Substitutions in a minibinder against ribosome hibernation promoting factor

The target is ribosome hibernation promoting factor from Lentisphaera: MDIIVSGKNLQLTEALKDSVESHLSNMRVSYPKLNKAEVVLSHGHGKFKVEIVLHGNKINLDAHAETDDMYKSIADAVDRLDRQLEKKLETFHHNHKGEHLGNIERRHEEEILEDIDDY

The starting minibinder is: SREELIEQLLGTQQNLQDFIATDGPKAFAAERRGGERARARFLRQVRPRVRDVILLFRQVEAQ

Predicted starting complex, target first:
Amino acid sequence: MDIIVSGKNLQLTEALKDSVESHLSNMRVSYPKLNKAEVVLSHGHGKFKVEIVLHGNKINLDAHAETDDMYKSIADAVDRLDRQLEKKLETFHHNHKGEHLGNIERRHEEEILEDIDDY
Amino acid sequence: SREELIEQLLGTQQNLQDFIATDGPKAFAAERRGGERARARFLRQVRPRVRDVILLFRQVEAQ
């Protein structure tokens, strides 16, 4: 999956890029059909905003989050995408099994615990 | 602009302080099984914020 990160009215540091890439890369392990993620990080009026457009095979989803903390906004936006993916996979592959949905929720918690390994 | 970069630095530094003040006590008050995981999670979340502050400060200095 290609991850394109840009800043709007914000200096895009390596710390920000690495955080975005880490969150999205962990999501990609659950959804191998993802092709590209376009991420725009912005800052203004004391708020940090993340906008993500996610592309894949029969997948075109977007999410955003805006908080006082860019790292929280990144986590929130990715969590919202993951929830949308869970719902879409439930619709497309309902006969695949409930095990897949359970793995997504458990994986989110494990990703948080394993972020250090990606550093 | 330099002013916008400083504004971002100050905002990012404030967020780091707020995160430590809010989540630090919770992580270090956990004494049961999982207390080690809570502290590890806290430190993993602090690290990128600290790194970002350092990188922004270096960029301010370069201007």
């Amino acid at each position: 999956m290609d991850i394109i990160v840009s800043g709007k009215n914000l200096q895009l540091t390596e710390a920000l890029k690495d955080s975005v890439e880490s969150h999205l890369s962990n999501m990609r392990v659950s959804y191998p059909k993802l092709n590209k993620a376009e991420v725009v990080l912005s800052h203004g009026h004391g708020k940090f905003k993340v906008e993500i457009v996610l592309h894949g095979n029969k997948i075109n989803l977007d999410a955003h989050a805006e908080t006082d903390d860019m790292y929280k906004s990144i986590a929130d936006a990715v969590d919202r995408l993951d929830r949308q993916l869970e719902k879409k996979l439930e619709t497309f592959h309902h006969n695949h099994k409930g095990e897949h949905l359970g793995n997504i929720e458990r994986r989110h918690e494990e990703e948080i615990l394993e972020d250090i390994d990606d550093y | 602009s330099r002013e916008e970069l400083i504004e971002q630095l100050l905002g990012t530094q404030q967020n780091l302080q707020d995160f430590i003040a809010t989540d630090g006590p919770k992580a270090f008050a956990a004494e049961r099984r999982g207390g080690e995981r809570a502290r590890a999670r806290f430190l993993r979340q602090v690290r990128p914020r600290v790194r970002d502050v350092i990188l922004l400060f270096r960029q301010v200095e370069a201007q």

All structures and effects on binding described here come from computation rather than experiment.

The first design makes Asn15→Leu + Asp52→Val in the binder, and predicted binding is far weaker. In the parent sequence, meaning the best so far, Asn15 hydrogen-bonds to the backbone of target Asp68, and Asp52 to target Thr13 and Tyr71. Hydrocarbon side chains cannot form these bonds, which may explain why no reliable binding arrangement emerges.

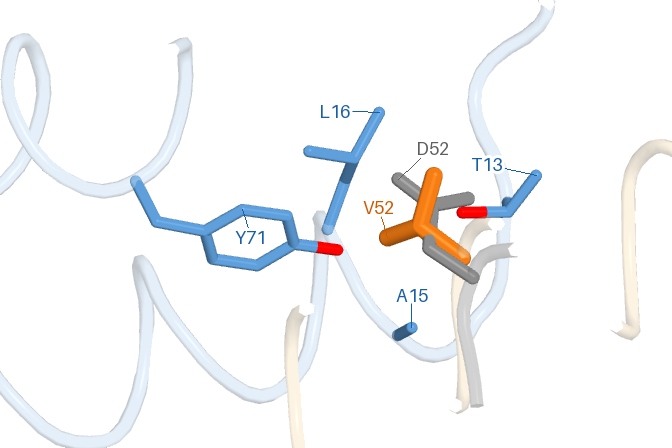
Asp52→Val is overlaid on the parent pose near target Thr13 and Tyr71, with the old side chain gray, the new orange and target residues blue. Here and below, any dashes link polar atoms that lie close in one sampled model; only those that persist from model to model count as bonds in the text.

Pro48→Trp + Gln59→Thr is predicted to boost binding. Proline touches target Tyr71 and hydrogen-bonds to it through the backbone. Tryptophan loses that bond but still rests against Tyr71, while reaching Ser19, Ser22 and His23 on a target helix. Thr59 only grazes target Gln11, which glutamine lay against. The broad indole ring is therefore the likelier source of the gain. Both substitutions enter the parent sequence.

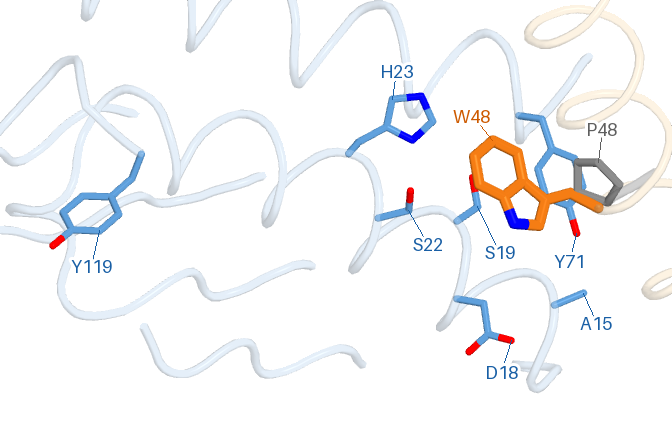
Pro48→Trp is shown with target Ser19, Ser22, His23 and Tyr71.

With Asn15→Tyr + Leu55→Arg, the modelled interaction gets much weaker, and the binder cannot be placed with confidence. Tyrosine may be too bulky to reproduce asparagine's bond to target Asp68, while arginine brings a charge where leucine met target Thr13, Glu14 and Ala15. Either could be responsible.

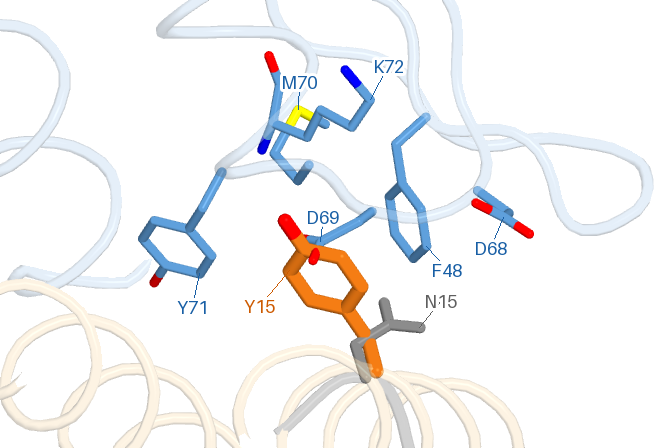
Asn15→Tyr is overlaid on the parent pose near target Asp68 and Asp69.

Glu4→Arg + Asp52→Glu leaves predicted binding about the same. Arg4 reaches target Asn9, whereas Glu4 had no steady partner. Glu52 keeps the hydrogen bonds to target Thr13 and Tyr71 and touches target Leu16 instead of Ala15, suggesting that a longer carboxylate serves here too. Neither substitution is kept.

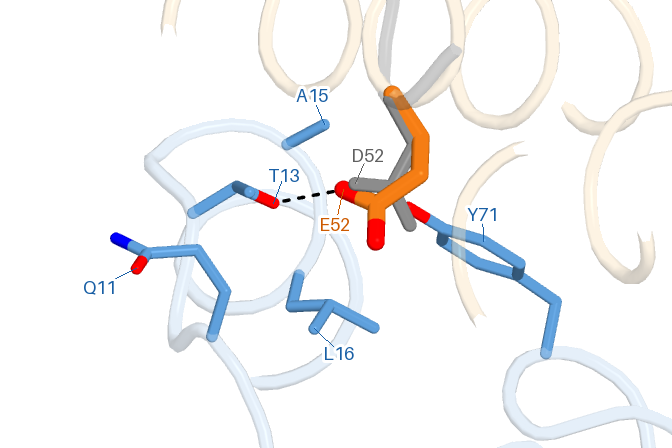
Asp52→Glu is shown with target Thr13, Leu16 and Tyr71.

Leu5→Met + Arg49→Gly ranks far lower, with no dependable pose. In the parent, Leu5 touches target Gln11, and Arg49 forms a salt bridge with target Asp69 while lying against Tyr71. Glycine removes that side chain and may loosen the second helix, making it a likelier cause than the conservative methionine.

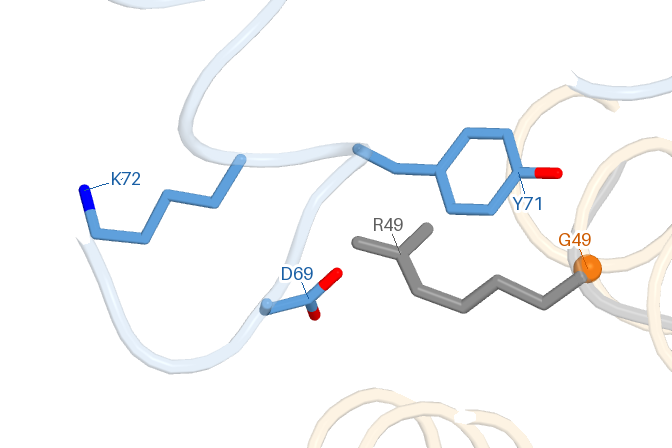
Arg49→Gly is overlaid on the parent pose near target Asp69 and Tyr71.

The predicted effect of Gln8→Glu + Arg49→Tyr is strongly negative, and the binder's placement is uncertain. Gln8 normally sits against target Leu10 and Gln11, hydrogen-bonding to the latter's backbone. Glutamate lacks its amide donor, and tyrosine cannot replace the salt bridge to target Asp69, so both changes may contribute.

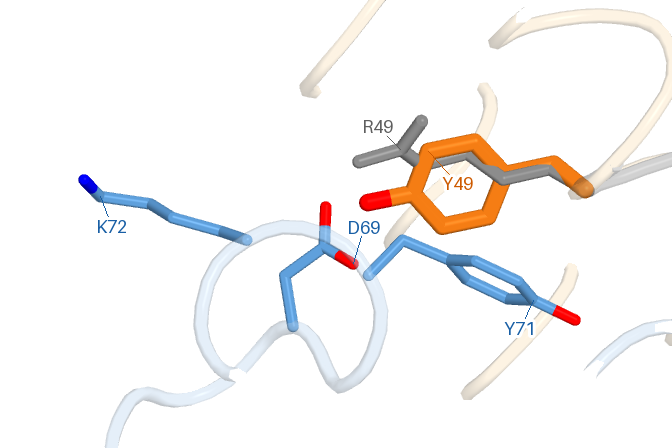
Arg49→Tyr is overlaid on the parent pose near target Asp69 and Tyr71.

Leu5→Phe + Asp52→Tyr is predicted to diminish binding sharply, leaving no trustworthy complex to inspect. Phenylalanine adds bulk beside target Gln11. Tyrosine puts a large ring where a small carboxylate linked target Thr13 and Tyr71, and probably cannot match that geometry.

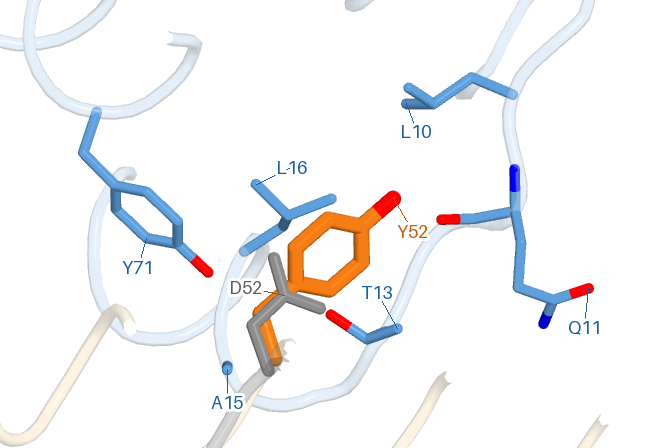
Asp52→Tyr is overlaid on the parent pose near target Thr13 and Tyr71.

For Asp52→Ser + Leu56→Lys, predicted binding is much weaker and the pose is unresolved. Serine can hydrogen-bond, but may be too short to span target Thr13 and Tyr71. Lysine adds a charge where leucine covered target Gln11 and Thr13, and shielding a charge from water is generally costly.

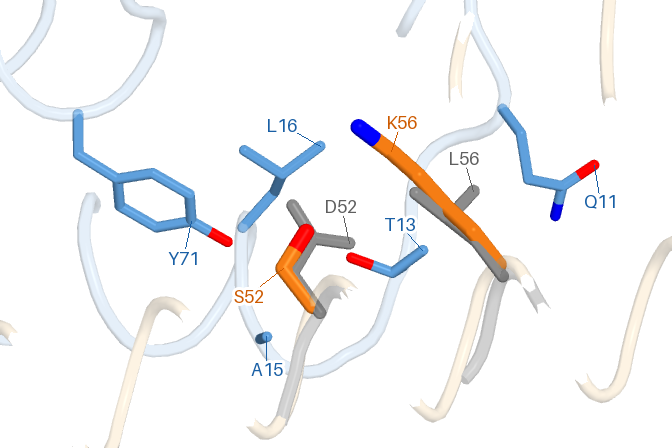
Asp52→Ser + Leu56→Lys is overlaid on the parent pose near target Gln11, Thr13 and Tyr71.

Arg49→Asp + Asp52→Glu ranks far lower, again without a reliable pose. Since Glu52 was tolerated earlier, suspicion falls on Asp49. It replaces the positive partner of target Asp69 with a negative charge, plausibly turning attraction into repulsion.

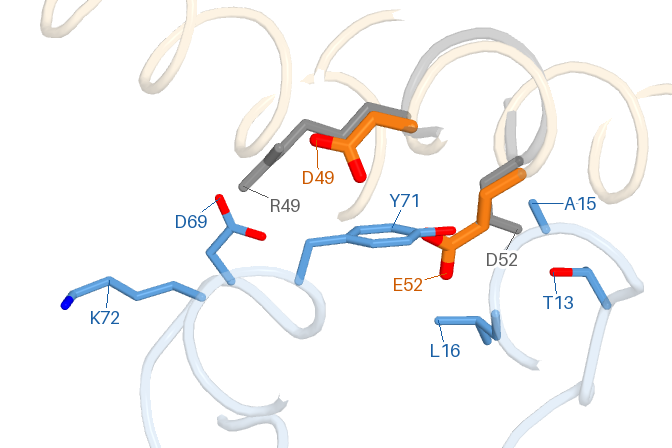
Arg49→Asp + Asp52→Glu is overlaid on the parent pose near target Thr13, Asp69 and Tyr71.

The predicted effect of Glu4→Arg + Leu55→Phe is roughly neutral. Arg4 gains a hydrogen bond to target Asn9. Phe55 keeps target Thr13 but trades Glu14 and Ala15 for Gln11, and binder Asp52 also loses touch with target Ala15. Gains and losses may cancel, and the parent sequence stands.

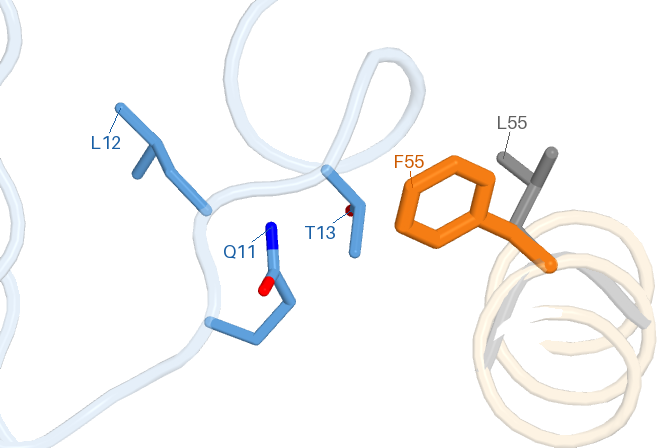
Leu55→Phe is shown near target Gln11 and Thr13, with the parent overlaid on the new pose.

With Gln45→Tyr + Arg51→Ala, the modelled interaction gets weaker. Alanine gives up arginine's salt bridge to target Asp18 and its contact with Ala15. Gln45 only brushed target His23 and Tyr71, whereas Tyr45 meets target Ala75 and Asp79 and hydrogen-bonds to Asp76. These new contacts belong to a different pose, so they do not simply add to the old interface.

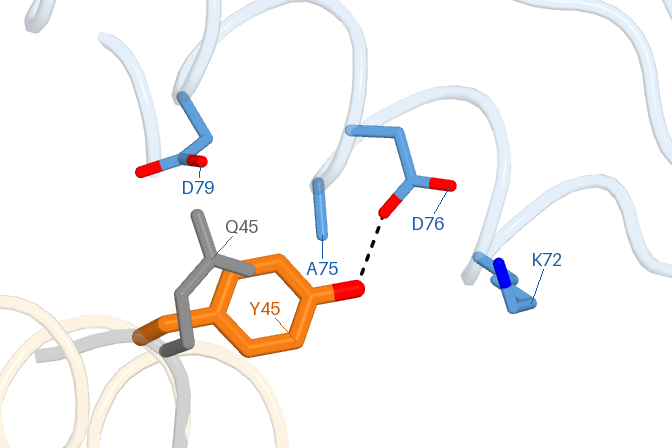
Gln45→Tyr is shown near target Ala75, Asp76 and Asp79, with the parent overlaid on the new pose.

Arg51→Glu + Leu55→Ala ranks about level with the parent sequence. Glu51 puts a like charge near target Asp18, Ala55 retains only target Thr13, and binder Asp52 loses target Ala15. Elsewhere, binder Arg41 reaches target Tyr119, and the Trp48 backbone hydrogen-bonds to target Tyr71, perhaps compensating. The salt bridge at position 51 thus appears dispensable in this setting, though neither substitution is kept.

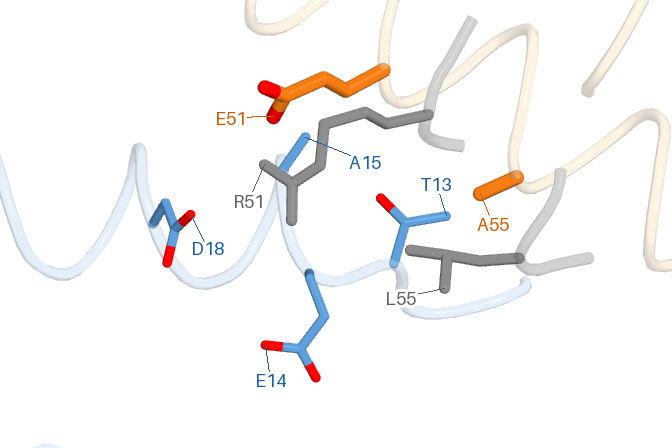
Arg51→Glu + Leu55→Ala is shown with target Thr13, Ala15 and Asp18.

Trp48→Gln + Leu55→Tyr is predicted to diminish binding. Gln48 keeps target Tyr71 but loses Ser19, Ser22 and His23. Tyr55 touches target Gln11 and Thr13, and binder Asp52 loses target Ala15, just as in the neutral design containing Phe55. That comparison points to the missing indole as the main cost.

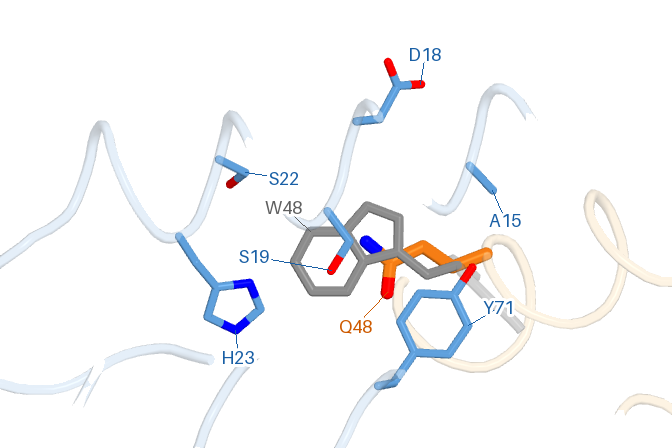
Trp48→Gln is shown with target Ser19, Ser22, His23 and Tyr71.

Predicted binding is stronger with Glu4→Gln + Gln14→Arg. Neither position has a steady target contact before or after, and binder Leu55 loses target Ala15, so the contacts do not explain the gain. Both substitutions join the parent sequence.

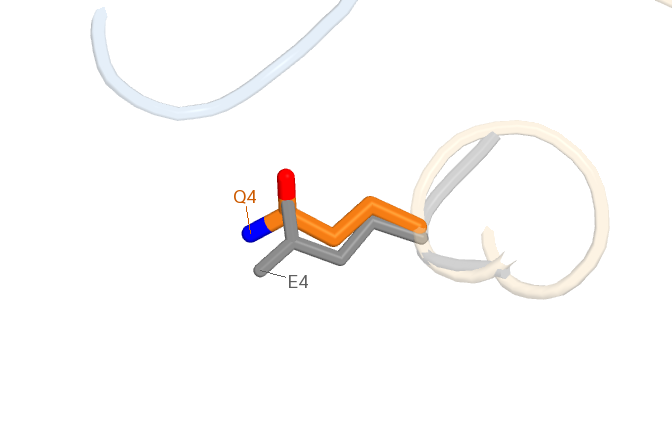
Glu4→Gln is shown with the parent overlaid on the new pose and no target residue near enough to draw.

Gln8→Thr + Arg37→Asn ranks far lower, and the binder docks differently. Thr8 touches target Tyr71 instead of Leu10 and Gln11, while position 37 exchanges a salt bridge to target Asp115 for a hydrogen bond to Glu86. Threonine may be too short to reach the target Gln11 backbone, although the lost salt bridge could matter too.

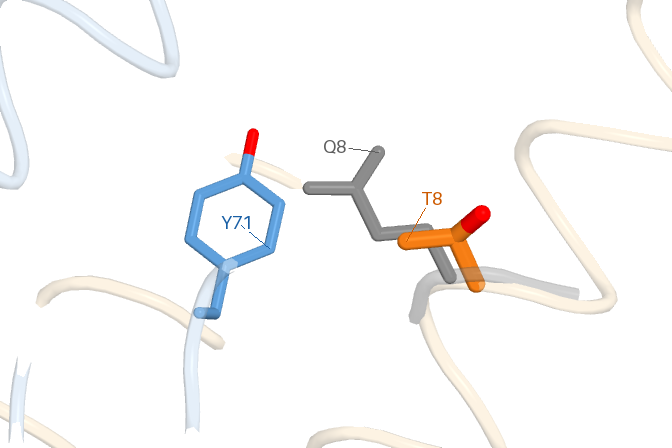
Gln8→Thr is shown near target Tyr71, with the parent overlaid on the new pose.

The predicted effect of Gly11→Ala + Leu16→Phe is positive. Alanine's methyl group meets target Phe48, where glycine made no steady contact, and may also stabilize the first helix. Binder Glu7 gains target His43, while binder Leu55 loses target Glu14. Position 16 has no lasting target contact with either side chain, but could help indirectly. Both substitutions are carried forward.

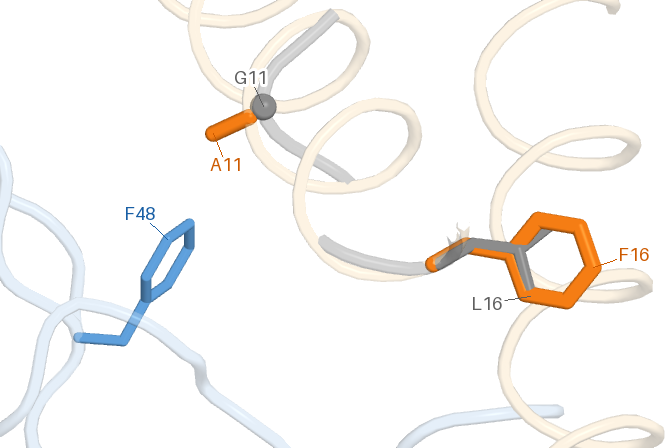
Gly11→Ala + Leu16→Phe is shown with target Phe48.

With Asn15→Arg + Leu55→Tyr, the modelled interaction gets far weaker. Arg15 forms a salt bridge with target Asp68 but loses asparagine's bond to that residue's backbone. Tyr55 adds target Gln11, and binder Gln4 bonds to the backbone of target Asn9. Additional contacts need not mean a better fit: asparagine's short backbone link may be worth more, though Tyr55 could share the blame.

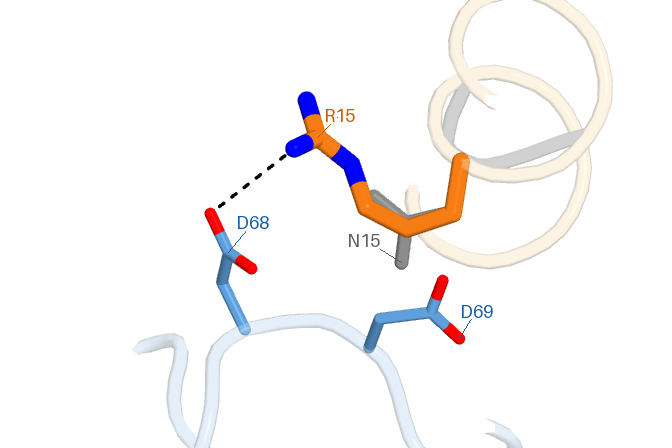
Asn15→Arg is shown near target Asp68 and Asp69, with the parent overlaid on the new pose.

Gln4→Met + Leu56→Pro is predicted to diminish binding greatly, and no convincing pose remains. Gln4 only skims target Asn9, whereas Leu56 rests against target Gln11 and Thr13. Proline lacks the backbone hydrogen-bond donor a helix needs, so it probably distorts the second helix as well as removing leucine's contacts.

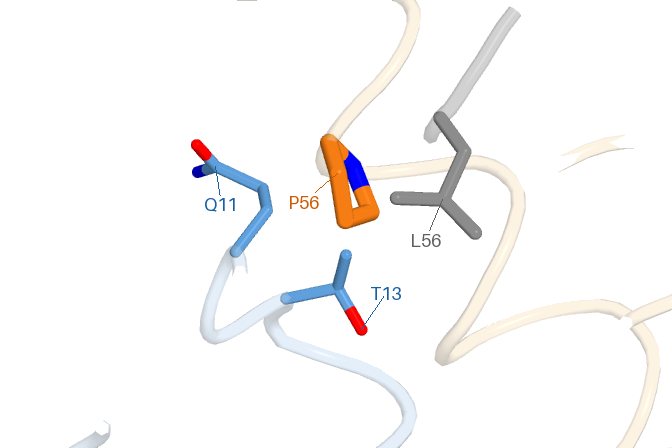
Leu56→Pro is overlaid on the parent pose near target Gln11 and Thr13.

Arg51→Ala + Thr59→Val ranks far lower and changes the pose. Position 51 loses target Asp18 and Ala15 and merely grazes Ser22, while position 59 shifts its faint contact from target Gln11 to Ala15. Both designs containing Ala51 dock differently, yet Glu51 was tolerated, so side-chain length or polarity may matter more than positive charge. No design isolates this position.

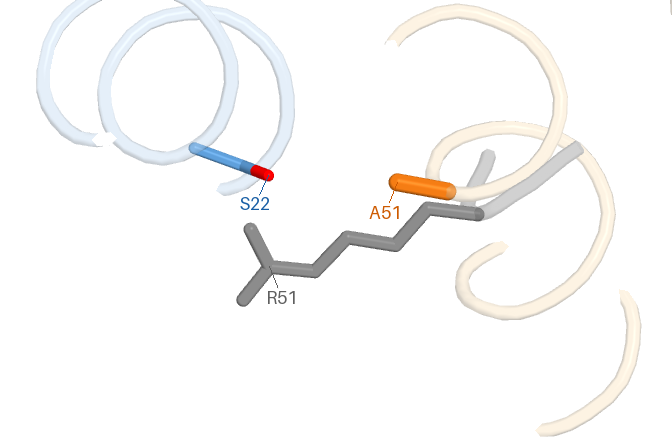
Arg51→Ala is shown near target Ser22, with the parent overlaid on the new pose.

The best design overall carries Glu4→Gln + Gly11→Ala + Gln14→Arg + Leu16→Phe + Pro48→Trp + Gln59→Thr. It ranks far higher than the start and has a confidently predicted interface. Its sequence is: SREQLIEQLLATQRNFQDFIATDGPKAFAAERRGGERARARFLRQVRWRVRDVILLFRTVEAQ

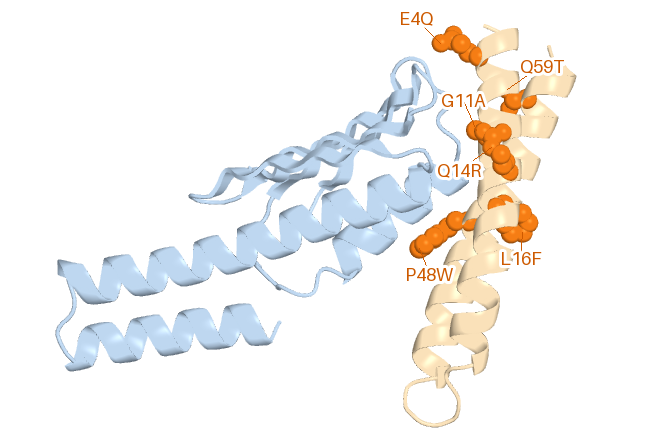
The final complex has the target in pale blue, the binder in pale orange and the changed side chains as orange spheres.

The predictions favor a binder that holds the target's loops through well-placed polar groups. On the first helix, these are the amides of Gln8 and Asn15, bonded to the backbones of target Gln11 and Asp68. On the second, they are positive Arg49 opposite target Asp69 and a carboxylate, Asp or Glu, at position 52 between target Thr13 and Tyr71. Around these, the favored side chains are a broad aromatic at 48 against the target helix, a small alanine at 11 against target Phe48, and leucines at 5 and 56 beside target Gln11. Binder positions 4 and 55 appear to allow more variety.

Because the substitutions come in pairs, these preferences remain inferences. The predictions argue against replacing the two amides, removing the charge at 49 or 52, shrinking Trp48, trimming position 51 to alanine, or putting lysine or proline at 56.